User: A glutamate on one helix of a DUF86 domain-containing protein from Nostoc meets both an arginine and a phenylalanine of an antibody Fv.

Target: MTNPEDTMYSLKAEASLQEREIESQLQLAKQLTTQHPELALLYSWSLVEATLRLIAQKEELSLERFDPRYLVKKLAIEGVISKSEYQLLMNALPLRNSIAHGFKTTQITQNSVYELIELTEQLLRSLHTADEAD

Starting Fv: VH: QVQLVQSGSELKKPGASVRISCKASGYSIIFRAMNWVRQAPGQGLEWMGWIIARMSKRTYAQAFTGRFVFSLDTSVNTAYLQINSLEAGDTAVYYCARSNSFDPYYLLYWGQGTLVTVSS VL: QSALTQPPSASGSPGQSVTISCTGTSSNIGGYDGVSWYQQHPGSAPKLIIYEVSTRPSGVPDRFSGSKSGNTASLTVSGLQAEDEADYYCSSGAAGDTIVFGGGTKLTVL

Computed backbone of the complex, before any changes:
């Protein structure tokens, strides 16, 4: 019907749409943090995980497992994230899992949610640097 | 496979500038630190500093603040060392070397080195 | 001049063991797990042989071993072979997100 050149999405264009989507959702996560820190943590985790998967895709890493703990460890081994970033993610993941399974926790603070959001923003800016000339 | 390929040797006069390139392949220079290491003839290794794009961070060892400038061009996956106002004491081999963000204190991948000779 | 002190030379006969010391301070070796050793043959770039005090990268023979105690790191080369004749440098993480090198040790195989 139509030729391939007219209907093709570039991988670069598709990634840019996902990045803009994550950026807008981060603003919603910030708004939730004051009143609903547990929901904000769940939401922020989904956004950081999406960002980490975009980075792994750009780095052409082979992800043999789907679980987020494997993803974070793989990125650390590959030298993509720092030791402090690894620790922040590994501290947040059990809290996110507890909330997702319906358990209450008193360990979640507004600051811990904002730290996860800030990390996501920093990682997302790294993707923009990779796509644009410096 | 990770490779770091540096530009060729340079012969310069005092007061000139030089720019050494280090082209990386097999990984993105955005997510890992690029280090620069100097070795004067017959001397040991000196860590000059590092640059990492994703953190917008340049760190220079104290002896290398001033005339030495690290930069990156991510579009060609290349790191640069510029040395301004060259002095005879800048005669050395300059290496680029990659470290990782997680454990940045070891240099697994090295360029072949670039000899810069500064003479009158 | 070097932040880490190494002996300028060391020697041993084939098959023997040699230990090279690397002494720093609590601001580097004493406070960091990021202690590494590099081998450099004439005309070549350095090669990482030990990192994180005692870990060998893939392809490095197990006759190279590393350790530290307090502010002193050590590289031991056992079963010396002719190809082990090279310069050896220690390095460590240091304050202010920096790396420091030792002055180097020329290892001679007699």

How should I read its mutants?

Expert: Every structure and binding outcome here is computed, not measured. HC and LC mark the antibody's heavy and light chains, each numbered sequentially; residues without a chain label, such as that glutamate, Glu59, are the target's. The parent sequence is the best design so far.

User: Is HC S28T with F102A expected to increase affinity?

Expert: No; a large decrease is expected, with no reliable binding pose. HC Ser28 only grazes Glu59, but HC Phe102 in CDR-H3 rests against Ala76, Lys83 and Tyr86. Removing its ring probably costs more, though neither change is isolated.

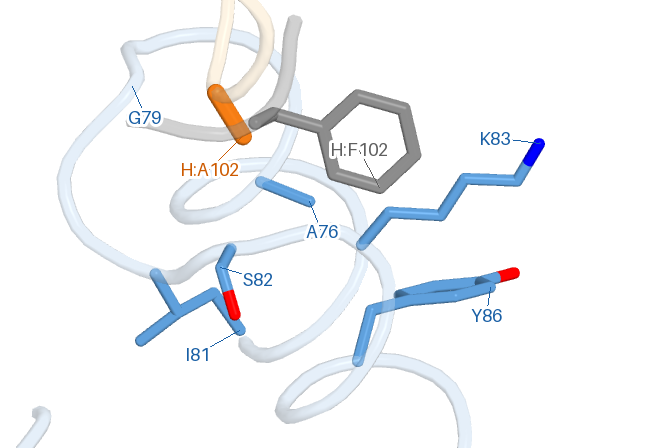
HC F102A near Ala76, Lys83 and Tyr86, with the old side chain gray, the new orange and target residues blue. Here and below, any dashes link polar atoms that lie close in one sampled model; some don't hold up in repeat predictions, and the text doesn't count them.

User: Rank HC S28T, F31G and S101R against the parent sequence.

Expert: The parent is predicted to bind far more strongly; the mutant's placement is uncertain. Glycine removes the CDR-H1 ring touching Ile55, Glu59, Val80 and Ser126. Arginine may also crowd the loop where HC Ser101 hydrogen-bonds to Gly79.

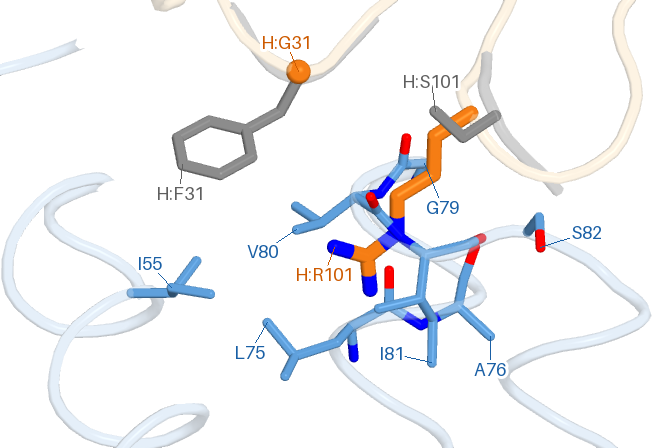
HC S101R and F31G overlaid on the earlier pose, near Ile55, Gly79 and Val80.

User: Does HC S28R and S101H with LC T55K enhance binding?

Expert: Yes, predicted binding improves, making this the parent. HC Arg28 reaches further than serine, forming salt bridges with Glu59 and Asp134 and a hydrogen bond to Lys58's backbone. HC His101 trades serine's Gly79 bonds for a backbone bond with Ile77, while LC position 55 stays off the interface. The charge pairing plausibly helps, but the changes share the credit.

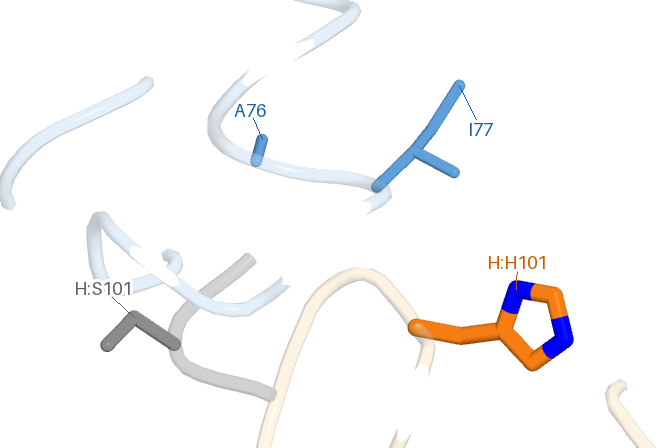
HC S101H near Ala76 and Ile77, with the old binder overlaid on the new pose.

User: Is HC I30V with R32L expected to raise affinity?

Expert: No; expect a steep drop and no dependable pose. Valine shortens HC Ile30, which lies against Ser126 and Thr129. Leucine cannot reproduce HC Arg32's salt bridges with Glu59 and Glu78, likely the greater loss.

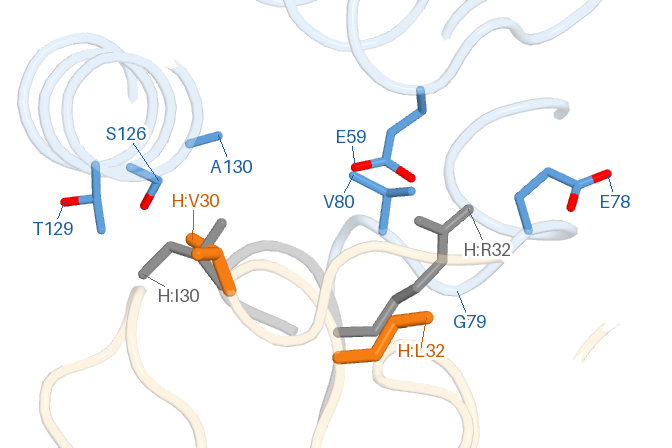
HC R32L and I30V near Glu59, Glu78, Ser126 and Thr129.

User: Which binds more strongly, the parent or HC Y27T and D103S with LC P57A?

Expert: The parent, in the prediction. HC Tyr27 and Asp103 brush Glu59 and Lys83 respectively; their replacements, like either residue at LC position 57, make no lasting contact. HC Arg28 loses its bonds to Glu59, perhaps because the neighbouring tyrosine helps shape CDR-H1.

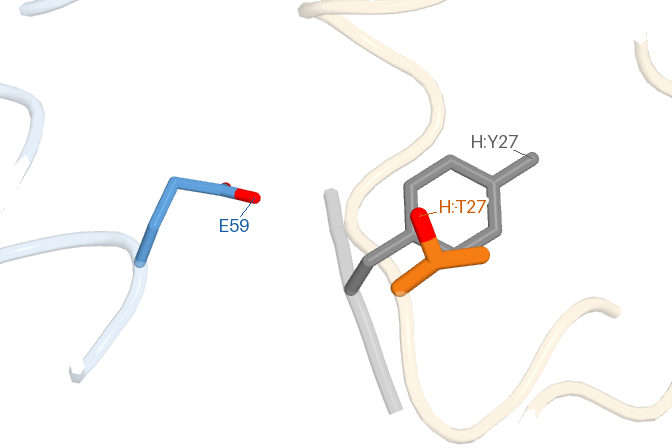
HC Y27T near Glu59.

User: Does the HC R54K, F102Y and D103V mutant enhance binding?

Expert: No, modelled binding falls sharply, without a trustworthy pose. HC Arg54 in CDR-H2 bonds to Glu85 and Val80's backbone; lysine keeps the charge but may not span both. Tyrosine adds a hydroxyl to the ring beside Tyr86, and valine removes a charge near Lys83. Any could contribute.

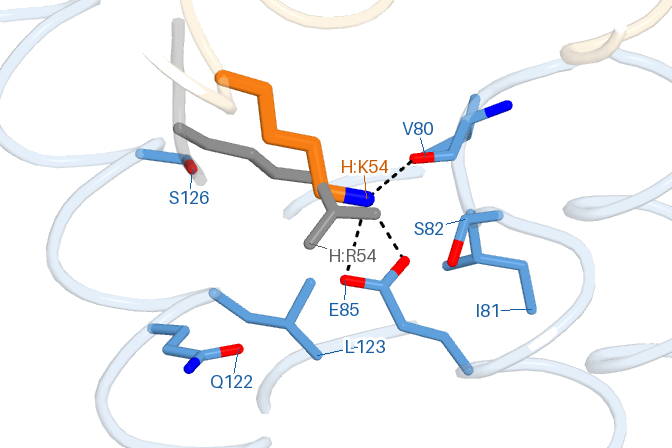
HC R54K near Val80, Glu85 and Ser126.

User: Should HC S56G and D103S with LC A95S increase affinity?

Expert: Yes, an increase is expected, and all are carried forward. None of the new residues steadily touches the target, so contacts do not explain the gain. D103S has now appeared in both a weaker and a stronger mutant, suggesting that its light touch on Lys83 is dispensable.

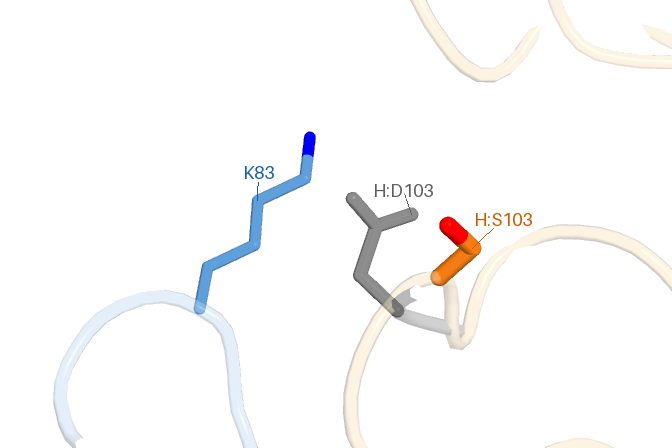
HC D103S near Lys83.

User: How does HC R32H with R54K rank against the parent?

Expert: The parent appears far stronger, and the mutant finds no convincing pose. Histidine is shorter and mostly neutral, poorly suited to Glu59 and Glu78. Lysine offers fewer hydrogen-bond donors where HC Arg54 engages Val80, Glu85 and Gln122.

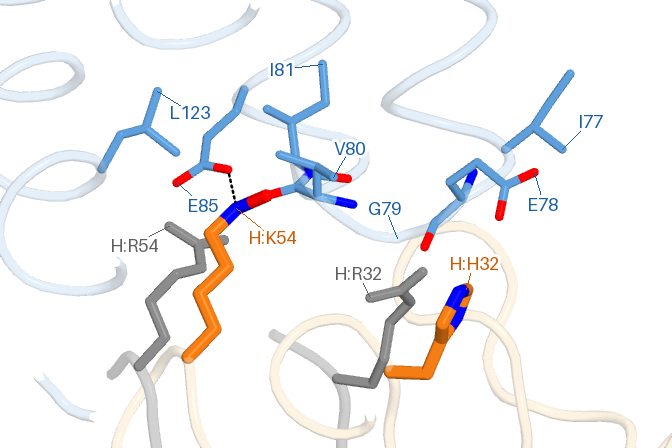
HC R54K and R32H near Glu78, Val80 and Glu85.

User: Do HC R28N, N100S and S103H enhance binding?

Expert: No, they greatly reduce predicted binding and leave the pose unresolved. Asparagine lacks the reach and charge that pair HC Arg28 with Glu59 and Asp134. Yet the starting design docks with serine there, so shortening HC Asn100 against Gly79, or adding bulk at the non-contacting HC position 103, may matter too.

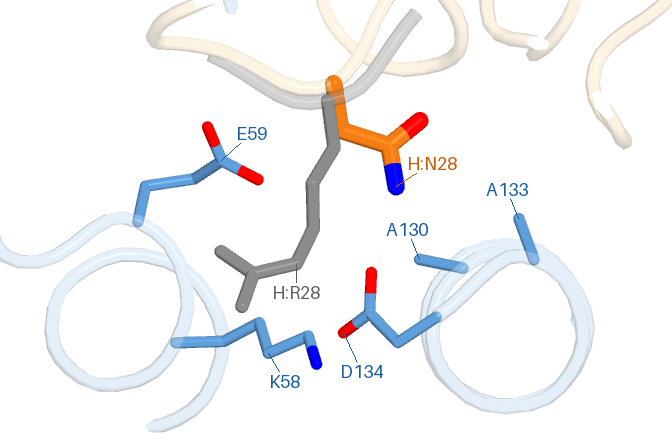
HC R28N near Lys58, Glu59 and Asp134.

User: Is HC A33Y with L108D expected to increase affinity?

Expert: Yes, an increase is expected, and this becomes the parent. Neither position steadily contacts the target before or after, so any effect is presumably indirect, perhaps through CDR-H1 and CDR-H3 shape. HC Phe31 regains Val80 and leaves Ala130. HC Arg28 releases Glu59, so that salt bridge seems optional.

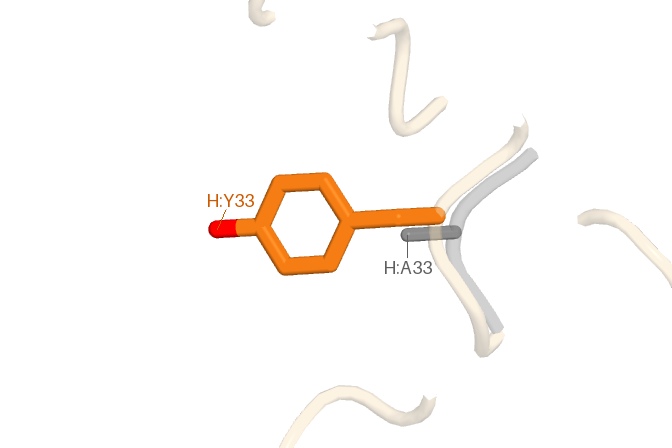
HC A33Y, with no target residue close enough to draw.

User: Rank HC R28H, F31Y and F102L against the parent.

Expert: The parent is computed to bind much more strongly; the mutant has no settled pose. Histidine is unlikely to keep the Asp134 salt bridge, tyrosine brings a hydroxyl near nonpolar Ile55 and Val80, and leucine replaces the flat ring beside Tyr86.

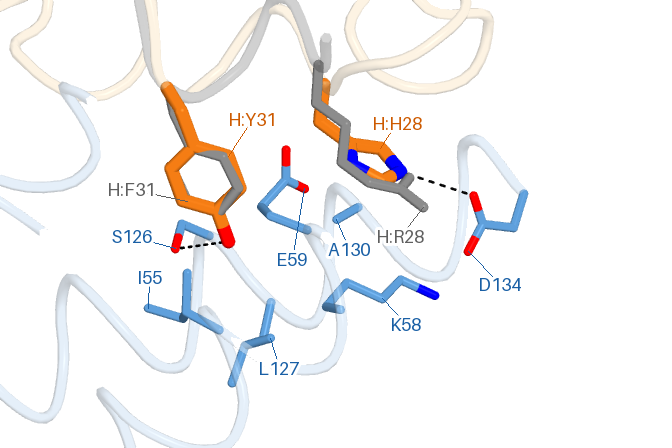
HC F31Y and R28H near Ile55, Lys58, Glu59 and Asp134.

User: Does HC F31H with R54G enhance binding?

Expert: No, predicted binding is much reduced, with no credible pose. Histidine offers Ile55 and Val80 a smaller, more polar ring. Glycine removes the side chain linking HC position 54 to Val80, Glu85 and Gln122.

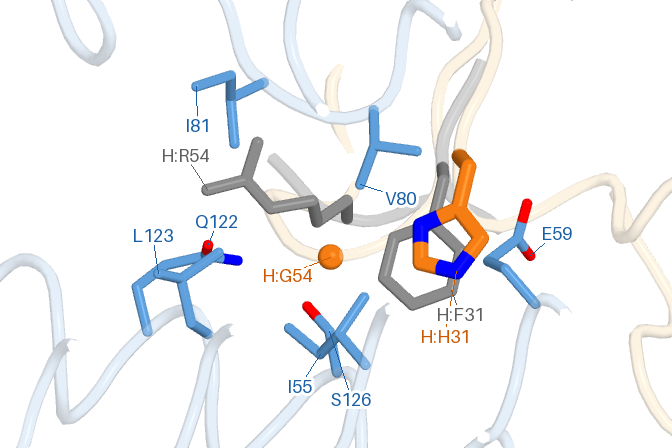
HC R54G and F31H overlaid on the earlier pose, near Ile55, Val80 and Gln122.

User: Are HC I30D, F31W and F102D expected to raise affinity?

Expert: No; a large decrease is expected, and the pose is unreliable. Aspartates put charge where nonpolar side chains meet Ser126 and Thr129, and Ala76 and Tyr86. Nearby Lys83 apparently cannot compensate. Tryptophan may also overfill HC Phe31's space.

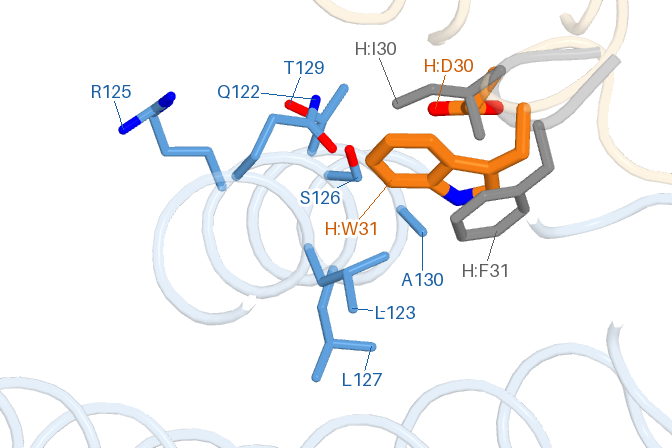
HC F31W and I30D overlaid on the earlier pose, near Ser126, Leu127 and Thr129.

User: Which is stronger, the parent or HC R28L, F31V and R32K?

Expert: The parent, by a wide predicted margin; the mutant cannot be placed with confidence. Leucine cannot pair with Asp134, and valine covers less of Ile55 and Val80. Lysine may not bridge Glu59 and Glu78's backbone as HC Arg32 does.

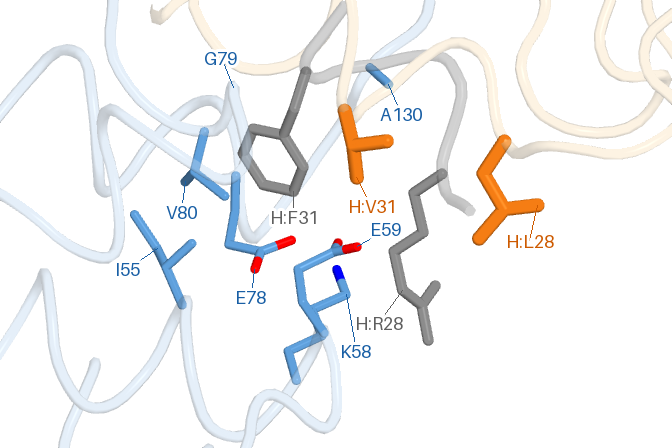
HC F31V and R28L near Ile55, Lys58, Glu59 and Val80.

User: Does the HC R54L, N100S and F102Y mutant enhance binding?

Expert: No, computed binding drops heavily, with no firm pose. Leucine forfeits the Glu85 salt bridge, serine may withdraw from Gly79, and tyrosine's hydroxyl may fit poorly among Ala76, Lys83 and Tyr86. Their separate effects are unknown.

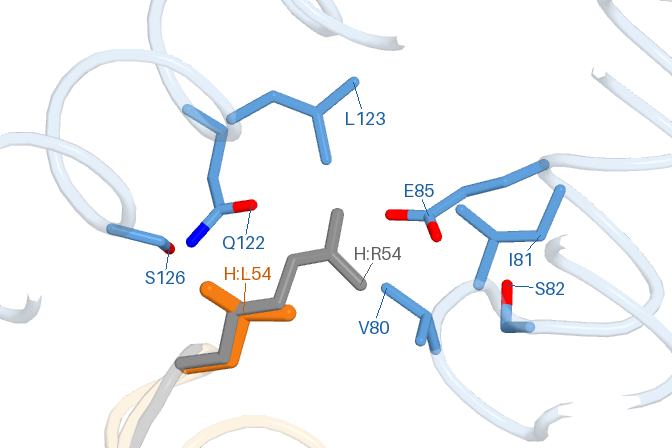
HC R54L overlaid on the earlier pose, near Val80, Glu85 and Gln122.

User: Which design comes out best overall?

Expert: The one carrying HC S28R, A33Y, S56G, S101H, D103S and L108D with LC T55K and A95S. It has a confidently modelled interface and is predicted to bind far better than the start.

Final Fv: VH: QVQLVQSGSELKKPGASVRISCKASGYRIIFRYMNWVRQAPGQGLEWMGWIIARMGKRTYAQAFTGRFVFSLDTSVNTAYLQINSLEAGDTAVYYCARSNHFSPYYLDYWGQGTLVTVSS VL: QSALTQPPSASGSPGQSVTISCTGTSSNIGGYDGVSWYQQHPGSAPKLIIYEVSKRPSGVPDRFSGSKSGNTASLTVSGLQAEDEADYYCSSGASGDTIVFGGGTKLTVL

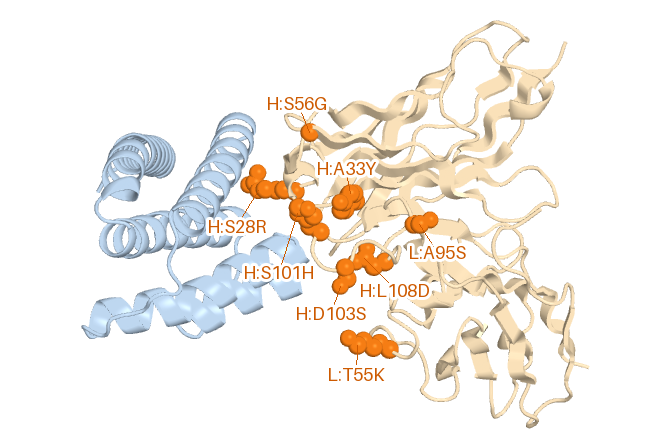
The final complex, with the target pale blue, the binder pale orange and changed side chains as orange spheres.

User: What does this target want from a binder?

Expert: The predictions favor a heavy-chain interface of arginines and nonpolar side chains. HC Arg28 pairs with Asp134, HC Arg32 with Glu59, and HC Arg54 with Glu85, each also bonding to the target's backbone. HC Phe31 covers Ile55 and Val80, HC Phe102 meets Ala76, Lys83 and Tyr86, and HC Ile30 lies along Ser126 and Thr129. HC Asn100 sits against Gly79, while the backbones of HC His101 and Phe102 bond to Gly79 and Ile81.

They favor keeping those residues and exploring positions outside the contact patch, though that does not always help. Avoid removing the arginines' charge, swapping them for lysine, or making the phenylalanines smaller, larger or more polar. Because every mutant combines changes, these warnings are inferences about each position.